# Fitting a minibinder to a sorbitol transporter subunit

A loop tyrosine anchors the binding site on PTS sorbitol transporter subunit IIA from Lachnospiraceae, offering both a ring to pack against and a partner for hydrogen bonds. Here a 91-residue minibinder is mutated against that site, each round building on the best design so far, the current lead. All structures and binding effects are computed, and none is measured.

Target sequence: MKWNAVITETGSEVMGLLRASNQVDFRPNDRPTDLADYSVSYEGRPSEDLKKGDRIEIGSSSFRIVGLGANVNEKLQTRGTCTMNFSEKHTPATPDSIMLSGIGYPETCIKNGAKISVK

Starting binder: SKRNLSGAEIERLAEEHAERFRTMIPERLFNLVQKALPYVIEYLQQGGTDEEELKEVLRAVARQAPGVSRENIELVVSMLINIYRGVRSEM

Structure prediction before any mutation:
Amino acid sequence: MKWNAVITETGSEVMGLLRASNQVDFRPNDRPTDLADYSVSYEGRPSEDLKKGDRIEIGSSSFRIVGLGANVNEKLQTRGTCTMNFSEKHTPATPDSIMLSGIGYPETCIKNGAKISVK
Amino acid sequence: SKRNLSGAEIERLAEEHAERFRTMIPERLFNLVQKALPYVIEYLQQGGTDEEELKEVLRAVARQAPGVSRENIELVVSMLINIYRGVRSEM
């Protein structure tokens, strides 16, 4: 399993950001941050690189990686941070963006206790 | 035990903190953050400590922007208060 994690905290502004920008920032819960209100904290850092075509399961929703920013794997492996983008666009929005497509509702599946998994 | 910051240092730090939000929101909302940022900077330079007072000033400024929803106004204000807190913590 490339990634086996649990969401431990959802910042108070995350849903507003998701509605405004179609994206959610993820951070590991092992370091403090002054941007906690704007990100989702998780426990369980990825053990392997992600690639296009991988599936990310979040709670009961499943998404396919349709685009991958050039810096995603480096930052996931070193800092544990990434941005998930749910716009259905394939071109990475930033070098740190994971572009996702799928039949899922990020506003409801992204919540405390939800599991993140990539096989 | 906090540093004494000059007015110019306060301005620079506020701009640095604001820049972190550029990629998190659409350009039109980031432009609103930038339009309102001088009010945060002035409040910091004057030694202001009342966050609720600052929020009301920022809401009034943000509401002048046409076509921005109430929800997005509050998002922008939240970011501006985060900037205020970040700079204040270094003062």

The binder's Phe21, in helix 1, and its Ser78, Met79 and Asn82, in helix 4, gather around target Tyr38. Salt bridges join binder Arg20 to target Asp34 and binder Glu71 to target Arg19.

## The faces of helices 1 and 4

Round 1, E71R/L75F, is strongly disfavored by the calculation. In the current lead, Glu71 pairs with target Arg19, and Leu75 rests against target Glu13 and Leu17. The variant cannot be placed reliably, but like charges facing each other and a bulkier ring are both plausible causes.

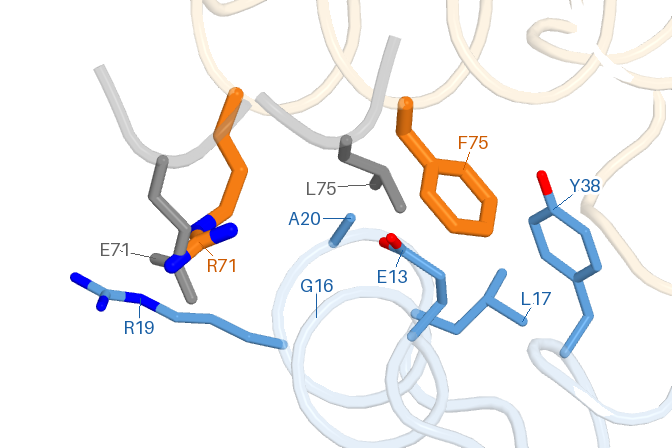
E71R/L75F near target Glu13, Leu17 and Arg19, with old side chains gray, new ones orange and target residues blue. These views use one predicted model apiece and draw its polar contacts as dashes; the text follows the consensus of the predictions, so the two can differ.

With I25M/L75M/S78L in round 2, predicted binding is greatly reduced. Binder Ile25 only grazes target Leu17, whereas Ser78 hydrogen-bonds to target Glu13 and Tyr38. No dependable complex emerges, perhaps because leucine lacks serine's hydroxyl, though either methionine could contribute.

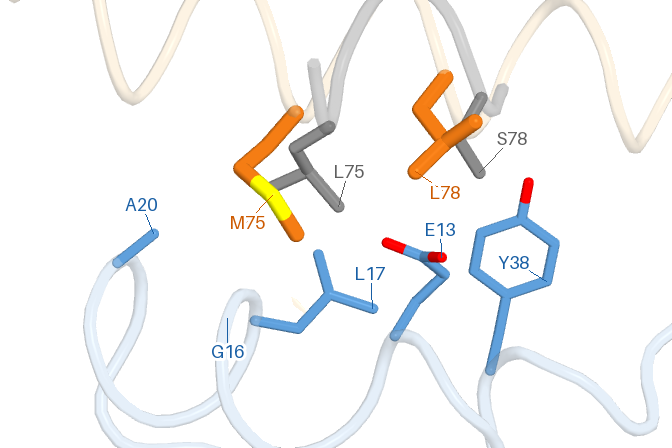
L75M/S78L beside target Glu13, Leu17 and Tyr38.

Round 3 tries R20V/I25W/P26I, and the modelled interaction gets much weaker. Binder Arg20 normally pairs with target Asp34 and leans on Leu35, while Pro26 sits against target Ala20. Valine cannot form that bridge, and losing proline may loosen the binder's loop, although the new contacts are uncertain.

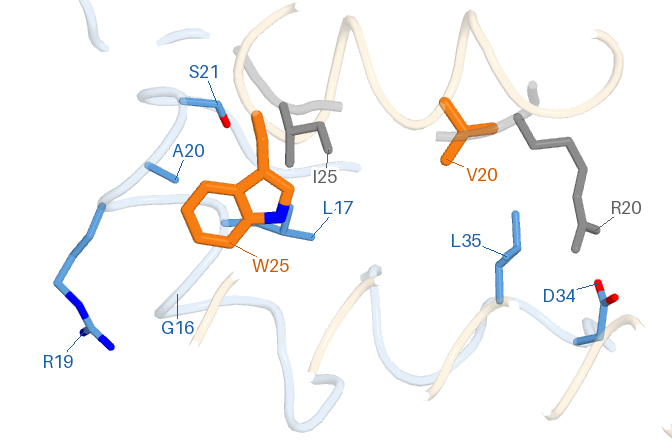
R20V/I25W overlaid on the current lead's pose, near target Leu17, Asp34 and Leu35.

M24Y/S78W, in round 4, is predicted to be highly deleterious. Aromatic rings replace Met24, which has a backbone hydrogen bond to target Ser21, and the small Ser78 beside target Tyr38. Crowding may be why the binder finds no settled position.

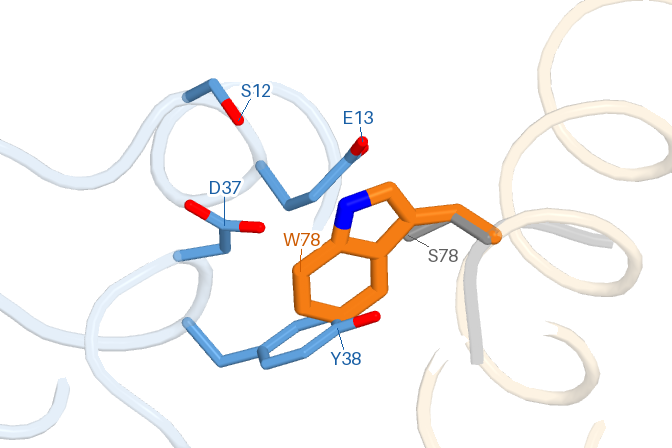
S78W overlaid on the current lead's pose, near target Glu13 and Tyr38.

Round 5 brings M24V/N82K, and predicted binding falls sharply. Binder Asn82 hydrogen-bonds to the backbone of target Asp34 and lies against Tyr38. Lysine may be too long for that role, and valine suits helices less well than methionine, but there is no trustworthy model to check either idea.

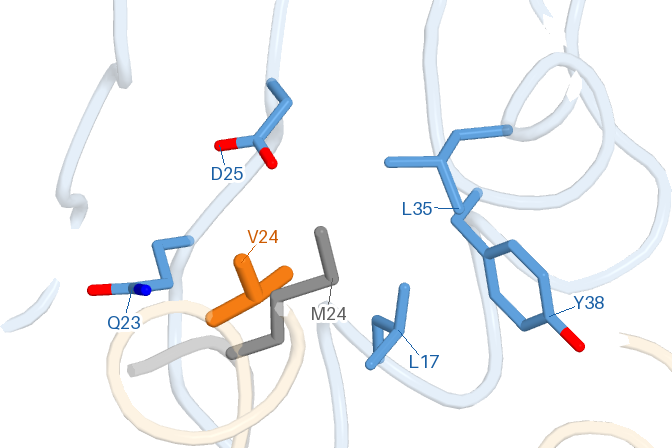
M24V overlaid on the current lead's pose, near target Leu17, Gln23 and Tyr38.

The calculation heavily disfavors round 6, F21A/M24L/L75K. Alanine removes the ring that covers target Leu35 and Tyr38, and lysine brings a charge to the position facing target Leu17. The variant's placement is unresolved, plausibly because both helices lose hydrophobic packing.

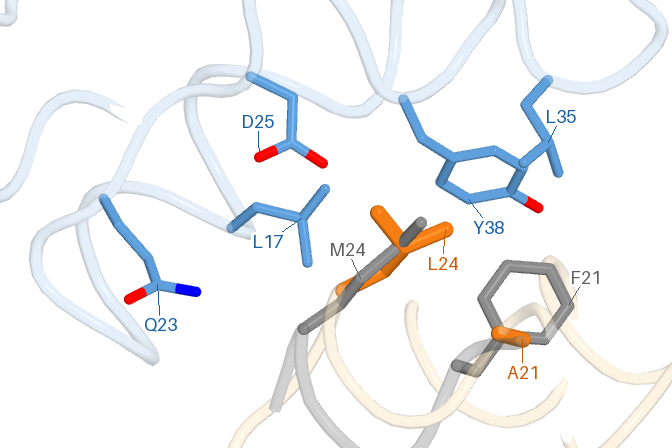
F21A/M24L overlaid on the current lead's pose, near target Leu35 and Tyr38.

## Charged edges and hydrogen bonds

Round 7, H17R/N72D/I81V, is predicted to be beneficial. Binder His17 and Asn72 only brush the target, but Arg17 forms a salt bridge with target Asp34, and Asp72 forms one with target Arg19. Position 81 makes no lasting contact before or after.

Meanwhile, binder Glu71 loses its bridge to target Arg19, and Ser78 its hydrogen bond to target Glu13. The new charge pairs probably outweigh those losses, although no mutation is tested alone. All three are carried forward.

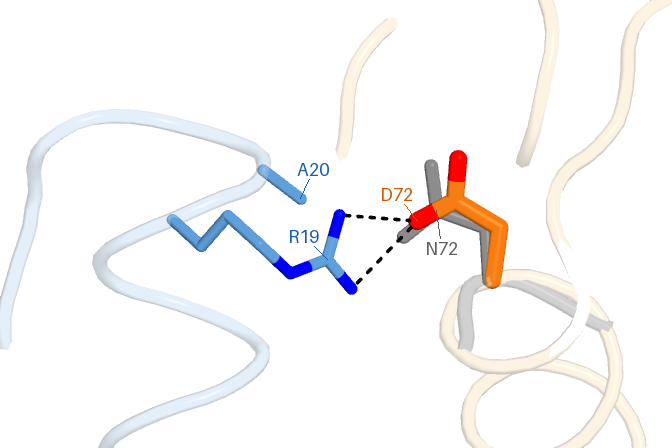
N72D beside target Arg19 and Ala20.

In round 8, M24E/S78N makes the modelled interaction far weaker. Binder Ser78 still hydrogen-bonds to target Tyr38 in the current lead, and asparagine may not fit the same geometry. Glutamate at 24 would also put a charge near hydrophobic target residues, though the variant's own contacts cannot be assigned.

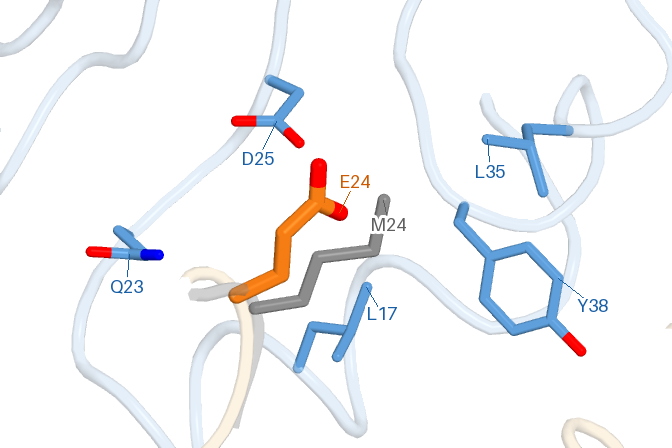
M24E overlaid on the current lead's pose, near target Leu17, Asp25 and Leu35.

Predicted binding is much reduced by T23S/M24N/L75Q in round 9. Binder Thr23 has a backbone hydrogen bond to target Gln23 and touches Thr94, while Leu75 covers target Leu17. Every replacement is more polar, so lost packing may explain why no convincing arrangement appears.

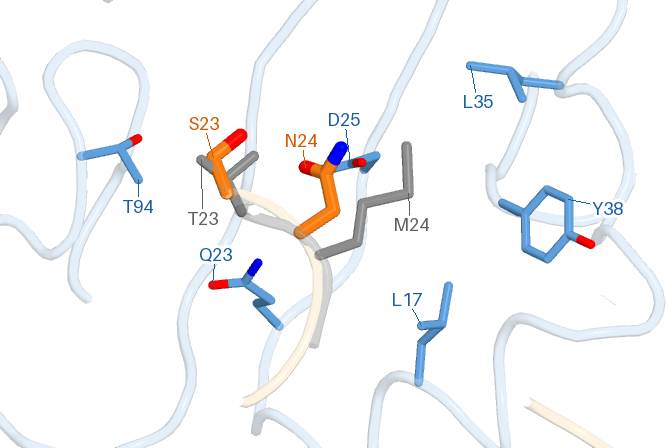
T23S/M24N overlaid on the current lead's pose, near target Gln23 and Thr94.

## Outer positions and the loop after helix 1

Round 10, R63Y/S89A, is favored by the calculation. Neither position 63 in helix 3 nor position 89 in helix 4 touches the target consistently, before or after, so the contacts do not explain the gain. Both mutations join the current lead.

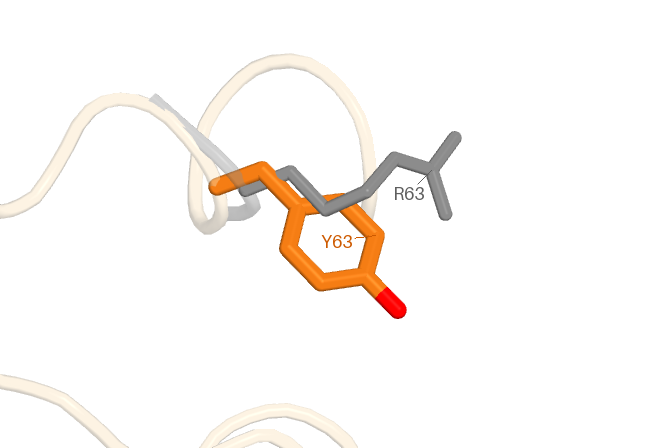
R63Y, with no target residue close enough to be drawn.

F21E/I25N/L75F follows in round 11, and predicted binding drops steeply. Glutamate replaces the ring lying on target Leu35 and Tyr38, the loop gains a polar residue, and phenylalanine again replaces the leucine facing target Leu17. The complex is poorly defined, possibly because the hydrophobic surfaces no longer match.

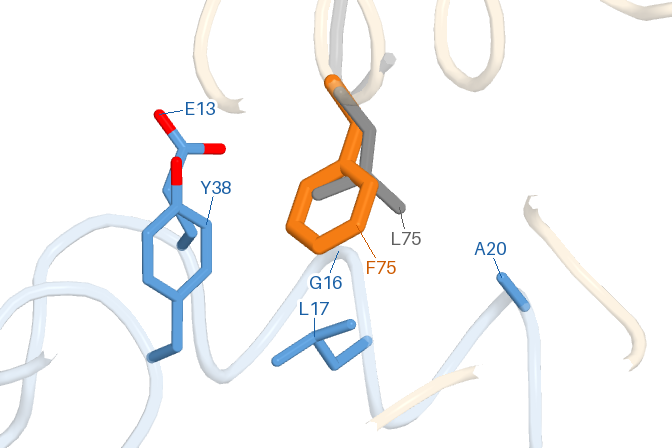
L75F overlaid on the current lead's pose, near target Glu13 and Leu17.

Round 12, I25F/L29Y/E71W, is predicted to be strongly deleterious. Phe25 presses on target Leu17, which isoleucine only skimmed, and Trp71 adds target Gly16 to the existing contact with Arg19. Tyr29, like leucine, hardly reaches target Ala20.

However, the Met24 backbone bond to target Ser21, the Asp72 bridge to target Arg19 and the Ser78 packing against target Glu13 all disappear. The added bulk seems to make local contacts at the expense of the wider fit.

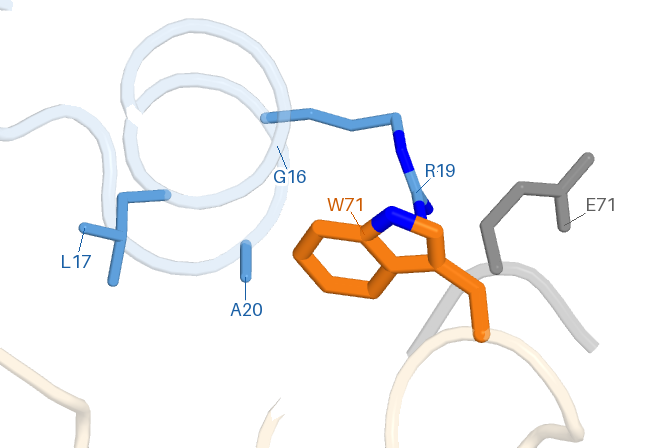
E71W beside target Gly16 and Arg19.

With P26N/V81I in round 13, the modelled interaction gets weaker. Proline's packing against target Ala20 gives way to glancing contacts with Ala20 and Ser21, and position 81 remains unengaged. Binder Thr23 gains contact with target Thr94, but Ser78 loses its packing on target Glu13. A less well seated loop is one possible cause.

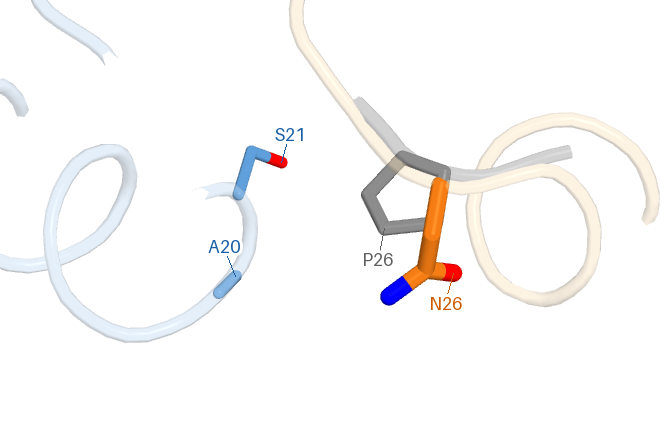
P26N beside target Ala20 and Ser21.

## Around target Tyr38, Asp34 and Arg19

Round 14, P26I/M79Y, greatly reduces predicted binding. Binder Met79 meets target Tyr38 through packing and a backbone hydrogen bond. A rigid ring may fit there less well than flexible methionine, but the loop proline is lost too, and the model is too uncertain to separate the effects.

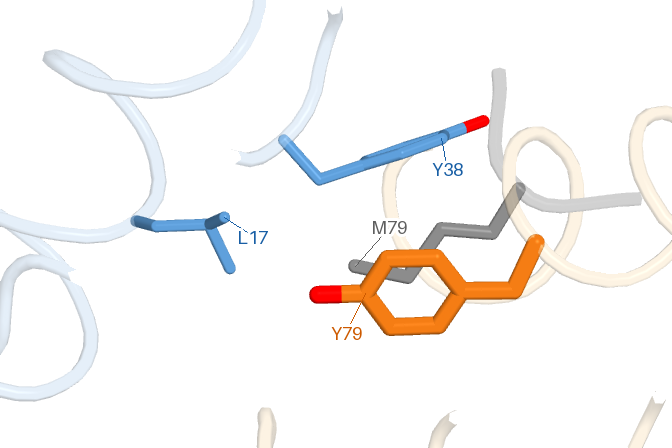
M79Y beside target Leu17 and Tyr38.

The calculation disfavors L29G/N82W in round 15. Trp82 keeps the hydrogen bond to the backbone of target Asp34 and spreads over Asp34, Leu35 and Tyr38, while binder Met24 gains contact with that tyrosine. Gly29 loses only a faint touch on target Ala20. These contacts do not explain the decline, though glycine may destabilize helix 2.

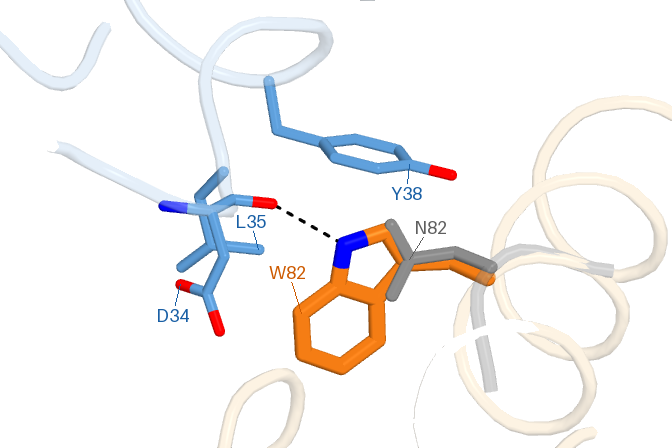
N82W beside target Asp34, Leu35 and Tyr38.

In round 16, R20A/M24I leaves the modelled interaction much weaker. Binder Ala20 gives up the bridge to target Asp34 and scarcely reaches Leu35. Ile24 packs against target Leu17 in place of the backbone bond to Ser21. Helix 4 also loses contacts with target Arg19 and Glu13, including the Asp72 bridge, suggesting that the whole binder shifts.

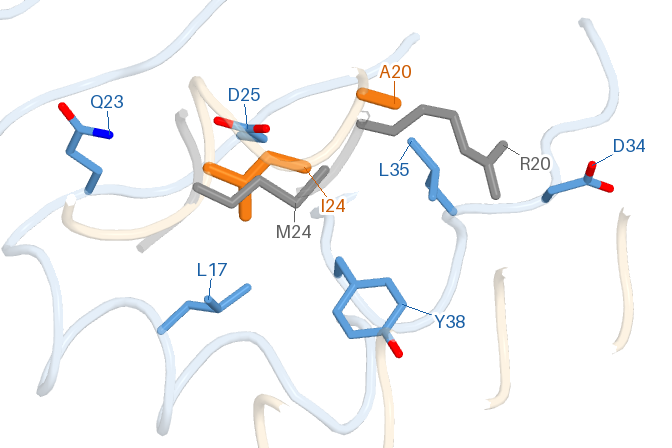
R20A/M24I near target Leu17, Asp34 and Leu35.

Round 17 introduces R28Q/E71A, and predicted binding is improved. Position 28 in helix 2 has no persistent contact in either form. Glu71 had been resting against target Arg19, and Ala71 makes a backbone hydrogen bond to it. With Asp72 supplying the charge, a small, helix-friendly residue may suffice here, although R28Q could also contribute. Both are kept.

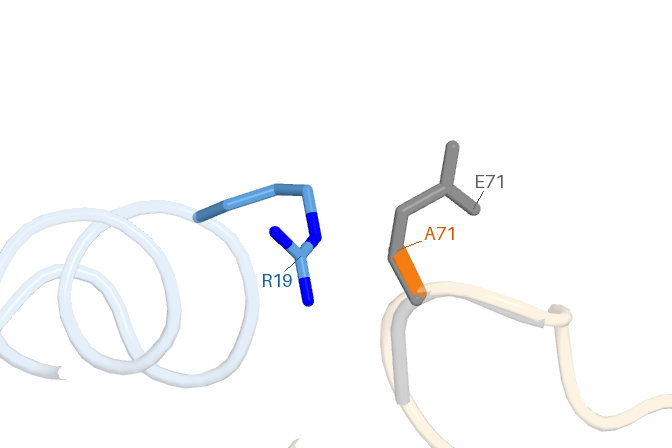
E71A beside target Arg19.

## What the interface asks of a binder

The best design overall carries H17R/R28Q/R63Y/E71A/N72D/I81V/S89A, and its predicted binding is greatly improved over the start.

Final binder: SKRNLSGAEIERLAEERAERFRTMIPEQLFNLVQKALPYVIEYLQQGGTDEEELKEVLRAVAYQAPGVSRADIELVVSMLVNIYRGVRAEM

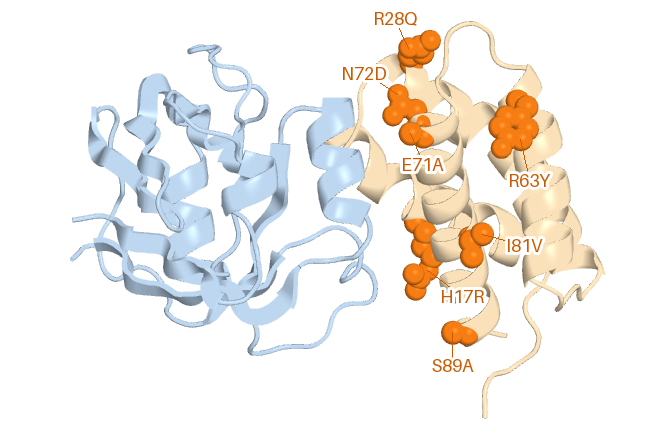
The final complex, with the target pale blue, the binder pale orange and side chains that differ from the start as orange spheres.

The predictions favor keeping the center of the binder's interface intact. That means aromatic Phe21 and flexible Met79 against target Tyr38, aliphatic Leu75 on target Leu17, and compact, polar Ser78 and Asn82 bonding to target Tyr38 and the Asp34 backbone. Binder Thr23 and Met24 supply backbone hydrogen bonds to target Gln23 and Ser21, and Pro26 seats the loop on target Ala20.

At the edges, the calculation favors complementary charge: binder Arg17 and Arg20 for target Asp34, and binder Asp72, next to a small Ala71, for target Arg19. It disfavors combinations that put charges on the hydrophobic patch, add bulky rings to the interface, or replace Met24 or Pro26. Because the mutations always come in groups, these patterns are better supported than the verdict on any single substitution.